Side-chain replacements in a nanobody against RsfS

The nanobody covers a surface of RsfS, the ribosomal silencing factor from Actinomycetes, made of strands and the loops and helical segments beside them. One loop offers leucine side chains and exposed backbone, while the strands mix aromatic and aliphatic residues with histidines and acidic groups.

Target sequence: MSLPDATSQLASLVARAAHDRGGINPVLVDVTSKLALSDAFVVVSAPTDRQVRAIAEDIMDRIWAEHQRRPTHIEGRAEGTWVLLDYSELLVHVLSEDEREYYALERLWGDCPAVPIGVDTDEARAAAAERAAAHGVEASQ

Starting nanobody: QLQLVESGGGLVQAGGSMRLSCAASRNIRYLAMGWHRQAPGKQRELVAKIIDTSTEYADSVKGRFTISRDNTKNTVYLQMNSLKVEDTAVYYCAALNPRTLEEYWGQGTQVTVSS

Co-folded model of the target and the binder:
Amino acid sequence: MSLPDATSQLASLVARAAHDRGGINPVLVDVTSKLALSDAFVVVSAPTDRQVRAIAEDIMDRIWAEHQRRPTHIEGRAEGTWVLLDYSELLVHVLSEDEREYYALERLWGDCPAVPIGVDTDEARAAAAERAAAHGVEASQ
Amino acid sequence: QLQLVESGGGLVQAGGSMRLSCAASRNIRYLAMGWHRQAPGKQRELVAKIIDTSTEYADSVKGRFTISRDNTKNTVYLQMNSLKVEDTAVYYCAALNPRTLEEYWGQGTQVTVSS
């Protein structure tokens, strides 16, 4: 089973927002084979509660700007140790590194497809394409 | 440990209405709640989902079915109107805790729509 295109697009936006704010190791886990009430979750961490909150706020701002959507439910926003942004088909978890809980979540869902997103892979491809365009060589993605 | 118990199923004539209830053993305020159904020989499919006050429906039931919840009674409802024979299925209530990613299921209730 694979993720719907709309869920994948939303997850990519989340990953980019997290990366731009210094988010650590964003991972997308496809749970369509295991859960009936959601398609996927994204886990990303940051060193401090202030950075966790900043990442969560930027994610919400960008999804609003691009899709005019608000989370249907938010938990942990004020505390900033584990922020949940519930977009129904996609669950976004932003955690402090001290919580380390996201590694346990990833391991618990090890049977589900999981990918690092919006980090080195996307940036490397984008940078390579930009360099190739500047020298008259096209790169394929 | 959350337990979900469906009720309200039974036999109904096509064109009729029926309301299903799903009683939860604990507070459901922060849970995603949904109804799925499985017809004989078919795969289980999502019918309706509610998170807080936001609702989603399968295309096949839009305009005919309404999901709602009463958090003070820890109960989720599915109002089914303009029932069709193809709505015949076992209907399951489900809950997802979005923080722990734990998903809970009821035992199911049979809905049979006769022509």

Every structure here, and every gain, loss or lack of change, is computed rather than measured. Numbering runs sequentially along each chain and follows no antibody scheme.

At the start, the binder's third complementarity-determining region (CDR3) reaches from the target loop around Leu37 across to target Trp82 and Trp109. CDR1 and CDR2 lie by target Thr72, His73 and Ser88. Each trial alters the incumbent, meaning the best design so far.

1. At first look, tyrosine in place of Arg99 in CDR3 seems to hurt predicted binding severely. The arginine forms a salt bridge with target Glu75, rests against Trp82 and hydrogen-bonds to its backbone. The tyrosine variant has no reliable pose, plausibly because a neutral ring cannot reproduce those polar links. The starting design stays.

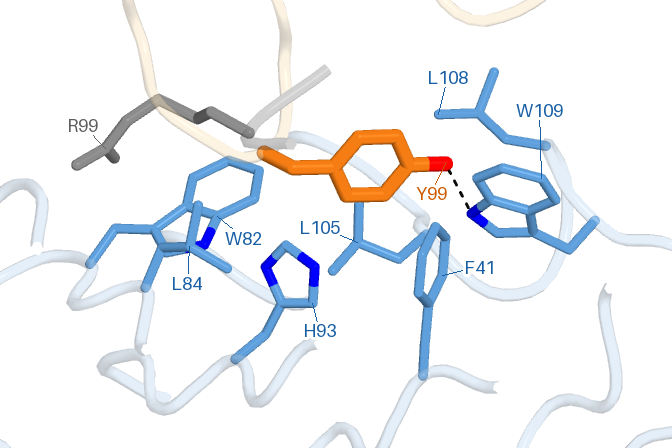
Tyrosine in place of Arg99, with the old side chain gray, the new one orange and target residues, including Trp82, Leu84 and His93, blue. Throughout, dashed lines are the polar contacts of just the one model drawn; only those that persist from model to model count as bonds in the text.

2. Judged against the incumbent, phenylalanine in place of Ala95 in CDR3 confers greatly diminished predicted binding. The alanine only grazes target Leu37, and the variant cannot be placed with confidence. There may be no room for a ring, though the contacts do not establish this. The replacement is dropped.

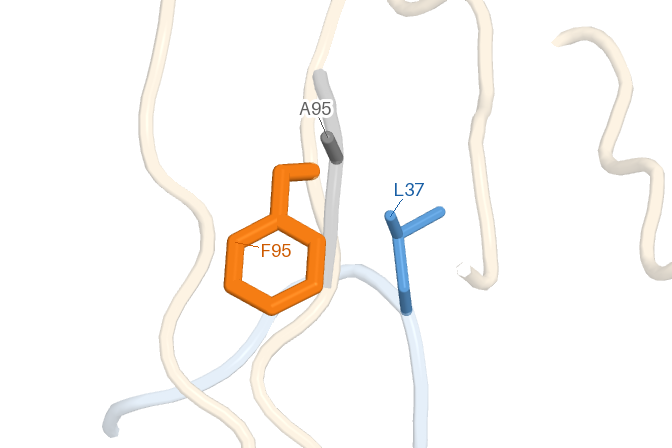
Phenylalanine in place of Ala95, laid onto the earlier design's pose, with target Leu37.

3. With the incumbent as the baseline, arginine in place of Ala32 in CDR1 raises predicted affinity. Alanine hardly reaches target Leu37. Arginine forms a salt bridge with target Asp86, hydrogen-bonds to the backbones of Leu37 and Ser88, and lies against both residues and Leu91. Binder Lys49 loses its own hydrogen bonds to that pair, but reaching the acidic group apparently outweighs the cost. Arg32 is carried forward.

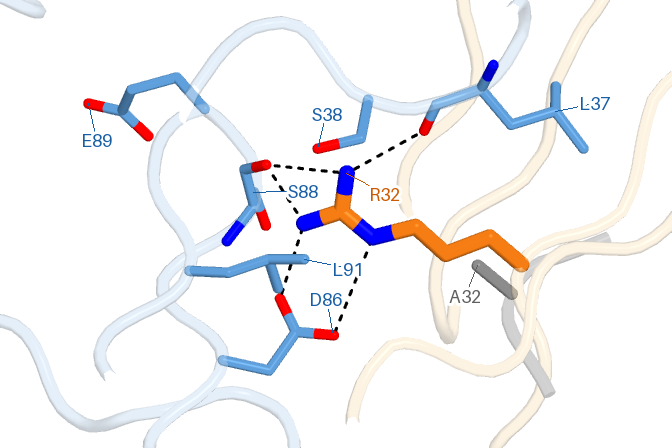
Arginine in place of Ala32, with target Leu37, Asp86, Ser88 and Leu91.

4. Methionine in place of Arg99, together with tyrosine in place of Glu103, both in CDR3, seems to hurt modelled binding. Methionine keeps the packing on target Glu75, Trp82 and Leu84 but loses the salt bridge and hydrogen bond. The new tyrosine meets target Leu35 and Trp109, giving up the glutamate's hydrogen bonds to the backbone of Ala36 and Leu37. Either polar loss could be responsible, and neither replacement is kept.

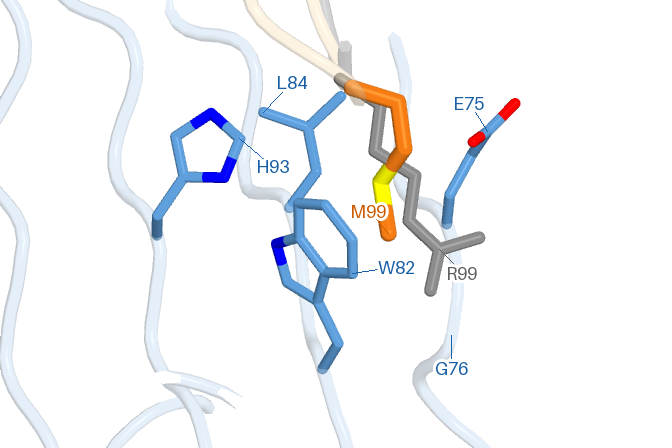
Methionine in place of Arg99, with target Glu75, Trp82 and Leu84.

5. Compared with the incumbent, isoleucine in place of Arg99 confers much weaker predicted binding. It still touches target Glu75, Trp82 and Leu84, but its side chain has no charge or hydrogen-bond donor. Packing alone appears insufficient here, and Arg99 stays.

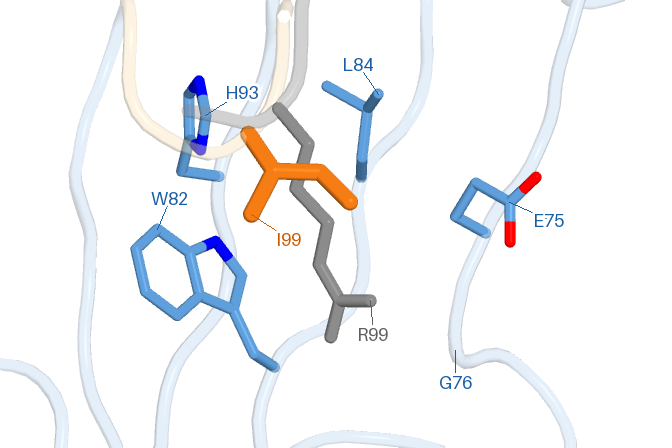
Isoleucine in place of Arg99, with target Glu75, Trp82 and Leu84.

6. Taking the incumbent as the baseline, glutamine in place of Ile51 in CDR2 and threonine in place of Pro98 in CDR3 lower computed affinity. Position 51 shifts from target Ser88 to His73. Threonine keeps the proline's contact with target Leu91 and its backbone hydrogen bond to His93, but loses Leu84. The proline ring may supply useful packing and rigidity, although the two effects cannot be separated. Both replacements are dropped.

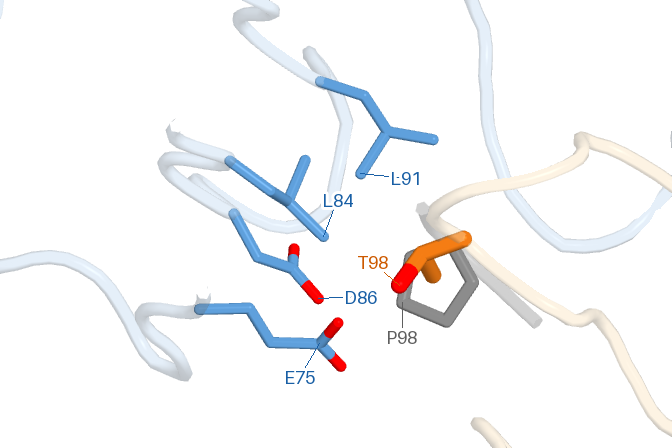
Threonine in place of Pro98, with target Leu84 and Leu91.

7. On a quick reading, serine in place of Arg99 seems to hurt predicted binding. The short side chain loses the salt bridge and hydrogen bond and only skims target Glu75, Trp82, Leu84 and His93. The contacts do not explain why it costs less than isoleucine. The incumbent stands.

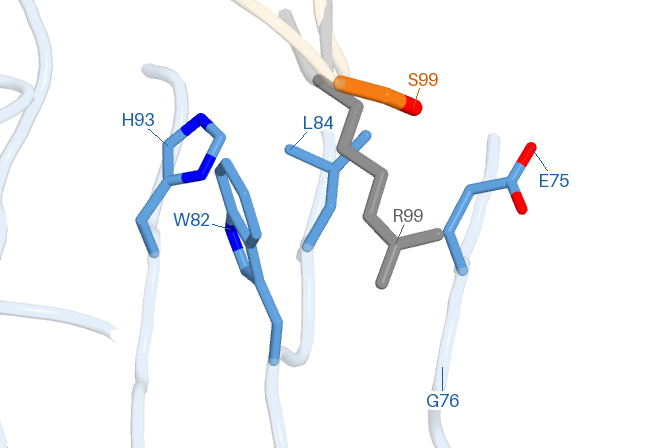
Serine in place of Arg99, with target Glu75, Trp82, Leu84 and His93.

8. Judged against the incumbent, glycine in place of Tyr30 in CDR1 confers essentially no change in predicted binding. The ring's packing on target His73 disappears, but binder Asp52 now touches and hydrogen-bonds to that histidine, and binder Ile51 meets target Thr72. These contacts may compensate. The incumbent keeps Tyr30.

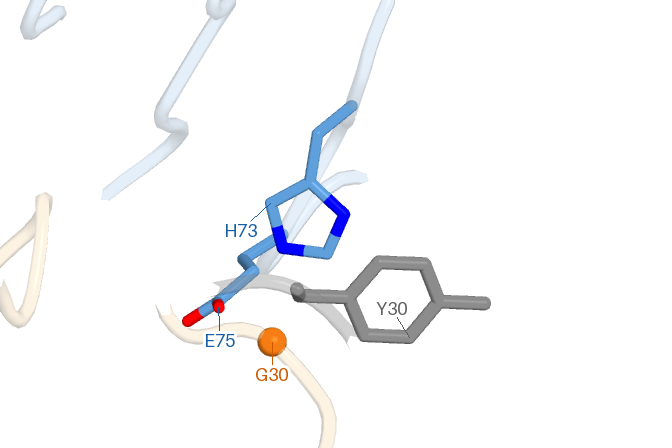
Glycine in place of Tyr30, with target His73 and Glu75.

9. Relative to the incumbent, proline in place of Arg32 sharply lowers predicted affinity. Proline scarcely reaches target Leu37 and Asp86, so the salt bridge and backbone hydrogen bonds vanish. This supports the value of a long cationic side chain, though proline may also strain the binder's backbone. Arg32 stays.

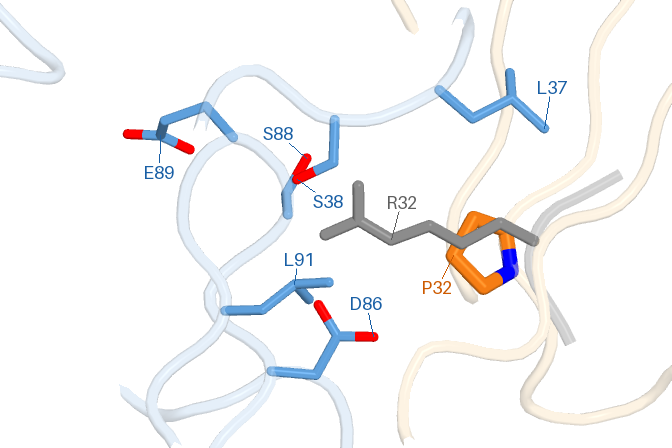
Proline in place of Arg32, with target Leu37, Asp86 and Ser88.

10. Arginine in place of Leu96, with alanine in place of Pro98, seems to hurt modelled binding badly. In the incumbent's CDR3, the leucine lies against target Leu35, Leu37 and Ser38, and the proline against Leu84 and Leu91. The variant yields no trustworthy pose. A charge among leucines, the missing ring or both could be the cause, and the pair is discarded.

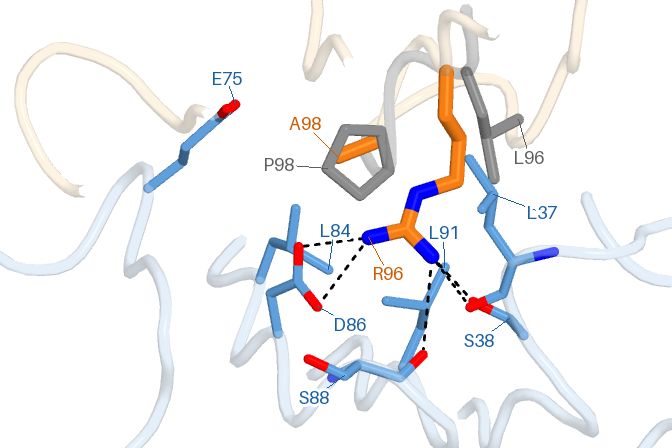
Arginine in place of Leu96 and alanine in place of Pro98, with target Leu37, Ser38, Leu84 and Leu91.

11. Set against the incumbent, isoleucine in place of Leu96 confers diminished predicted binding. It keeps target Leu37 and gains Ala36 but leaves Leu35 and Ser38. Binder Leu101 and Glu103 also lose touch with target Leu35. Since the two side chains are isomers, shape probably matters as well as hydrophobicity. Leu96 stays.

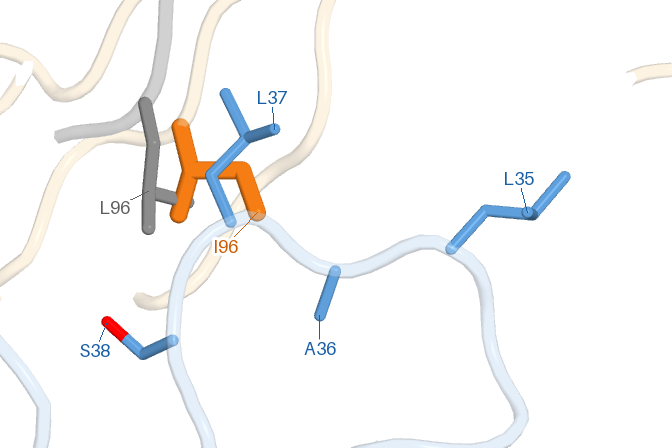
Isoleucine in place of Leu96, with target Leu35, Ala36, Leu37 and Ser38.

12. With the incumbent as the baseline, valine in place of Leu101 in CDR3 greatly lowers computed affinity. Leucine spans target Leu35, Phe41 and Trp109, whereas valine reaches only the two aromatics. Binder Leu96 also parts from target Leu35. The shorter side chain likely underfills this hydrophobic patch, and it is not kept.

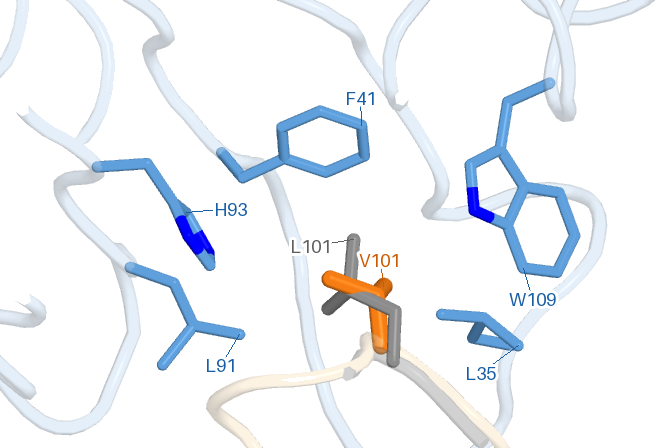
Valine in place of Leu101, with target Leu35, Phe41 and Trp109.

13. At a glance, leucine in place of Arg99 seems to hurt predicted binding severely. Leucine rests on target Trp82 and Leu84 but loses Glu75 and the hydrogen bond to the Trp82 backbone. Again a hydrocarbon appears unable to stand in for the charged group, and the incumbent holds.

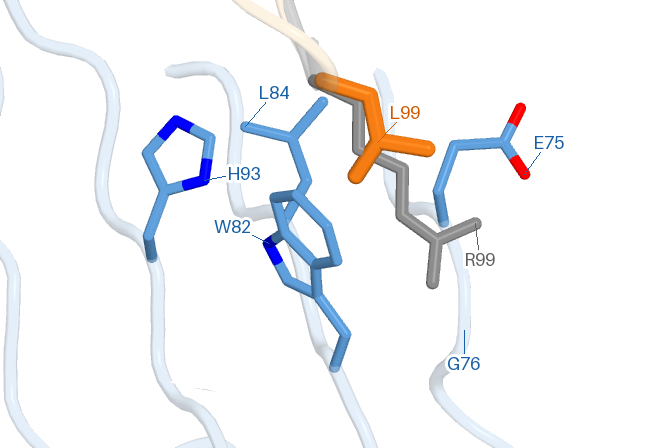
Leucine in place of Arg99, with target Glu75, Trp82 and Leu84.

14. Judged against the incumbent, asparagine in place of Arg99 and phenylalanine in place of Leu101 confer far weaker predicted binding. No dependable pose emerges. Asparagine lacks the charge to pair with target Glu75, and phenylalanine might crowd target Phe41 and Trp109, but neither can be singled out. Both are dropped.

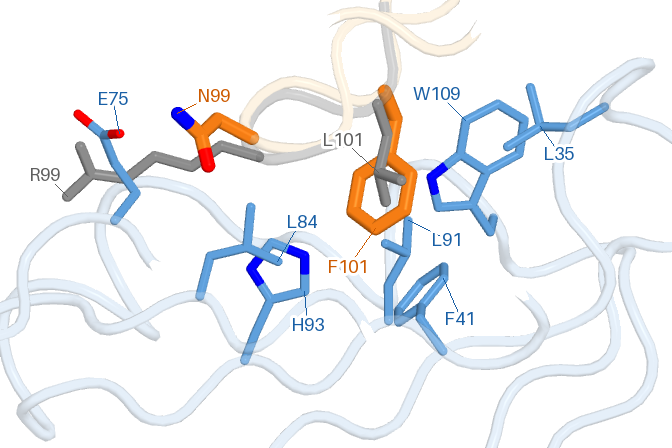
Asparagine in place of Arg99 and phenylalanine in place of Leu101, with target Leu35, Phe41, Glu75 and Trp109.

15. Relative to the incumbent, phenylalanine in place of Thr100 in CDR3 raises predicted affinity. Threonine only brushes target Trp82, while the ring packs against both Trp82 and the target's helical Tyr103. Covering this aromatic surface probably outweighs the contact that binder Arg99 loses with target Leu84. Phe100 joins Arg32 in the incumbent.

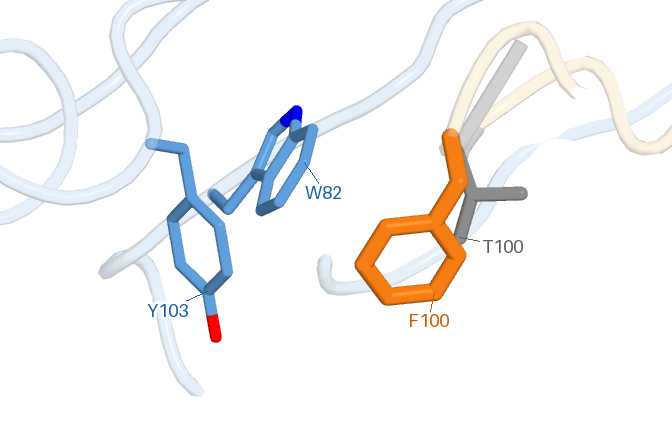
Phenylalanine in place of Thr100, with target Trp82 and Tyr103.

16. Asparagine in place of Tyr30, together with lysine in place of Arg32, seems to help predicted binding. Asparagine largely lets go of target His73. Lysine retains the salt bridge to target Asp86 and the backbone hydrogen bonds, sheds packing on Ser88 and Leu91, and adds a hydrogen bond to Ser38. Binder Lys49 regains its hydrogen bonds to target Leu37 and Ser88. The slimmer cation may leave it more room, but the gain belongs to the pair, and both are carried forward.

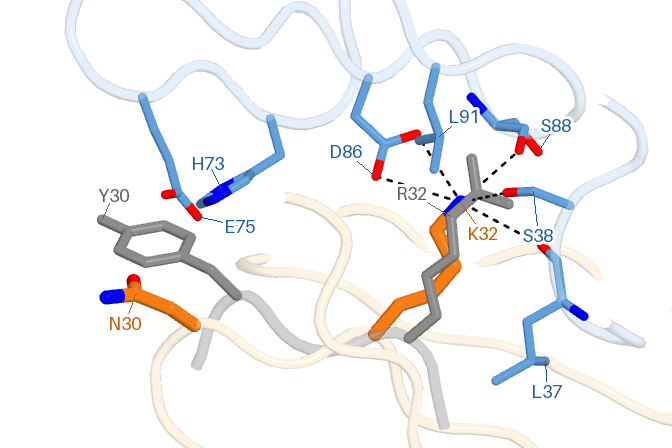
Asparagine in place of Tyr30 and lysine in place of Arg32, with target Leu37, Ser38, His73, Asp86 and Ser88.

17. Compared with the incumbent, asparagine in place of Glu56 in CDR2 confers diminished predicted binding. Glutamate hydrogen-bonds to target Ser88, which asparagine barely reaches, presumably because it is shorter. Glu56 stays.

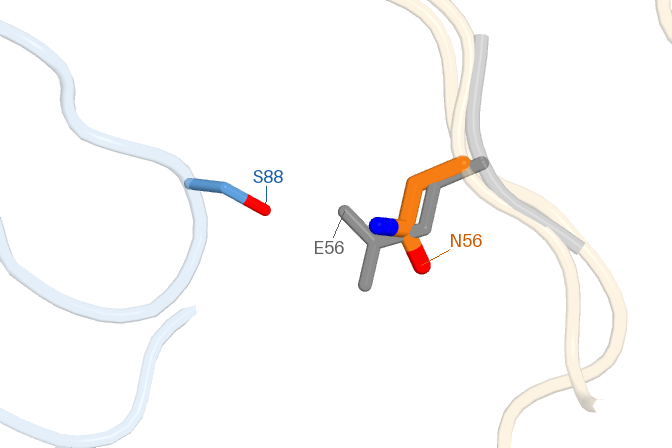
Asparagine in place of Glu56, with target Ser88.

The best design overall comes from trial 16. It differs from the start by Asn30, Lys32 and Phe100, has a confidently modelled interface, and is predicted to bind far better than the starting nanobody.

Final sequence: QLQLVESGGGLVQAGGSMRLSCAASRNIRNLKMGWHRQAPGKQRELVAKIIDTSTEYADSVKGRFTISRDNTKNTVYLQMNSLKVEDTAVYYCAALNPRFLEEYWGQGTQVTVSS

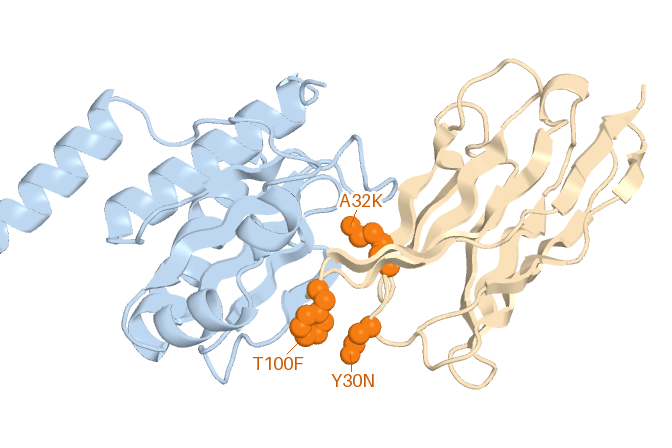
The whole final complex, with the target pale blue, the binder pale orange and the side chains that differ from the start as orange spheres.

The predictions favor a binder that meets the target's acidic strand residues with long cations: lysine or arginine at position 32 for target Asp86, and arginine at 99 for target Glu75. Each also hydrogen-bonds to nearby target backbone. Beside them, the models favor closely fitted hydrophobic groups in CDR3: leucine at 96 against target Leu35 and Leu37, phenylalanine at 100 against target Trp82 and Tyr103, and leucine at 101 against target Phe41 and Trp109. Glutamate at 56 is preferred to asparagine for reaching target Ser88. Binder Pro98 and Glu103 also look worth keeping, though they change only in paired trials, while position 30 appears tolerant. The predictions argue against neutral residues at 99, proline at 32, a bulky ring at 95, and beta-branched substitutes for the leucines at 96 and 101.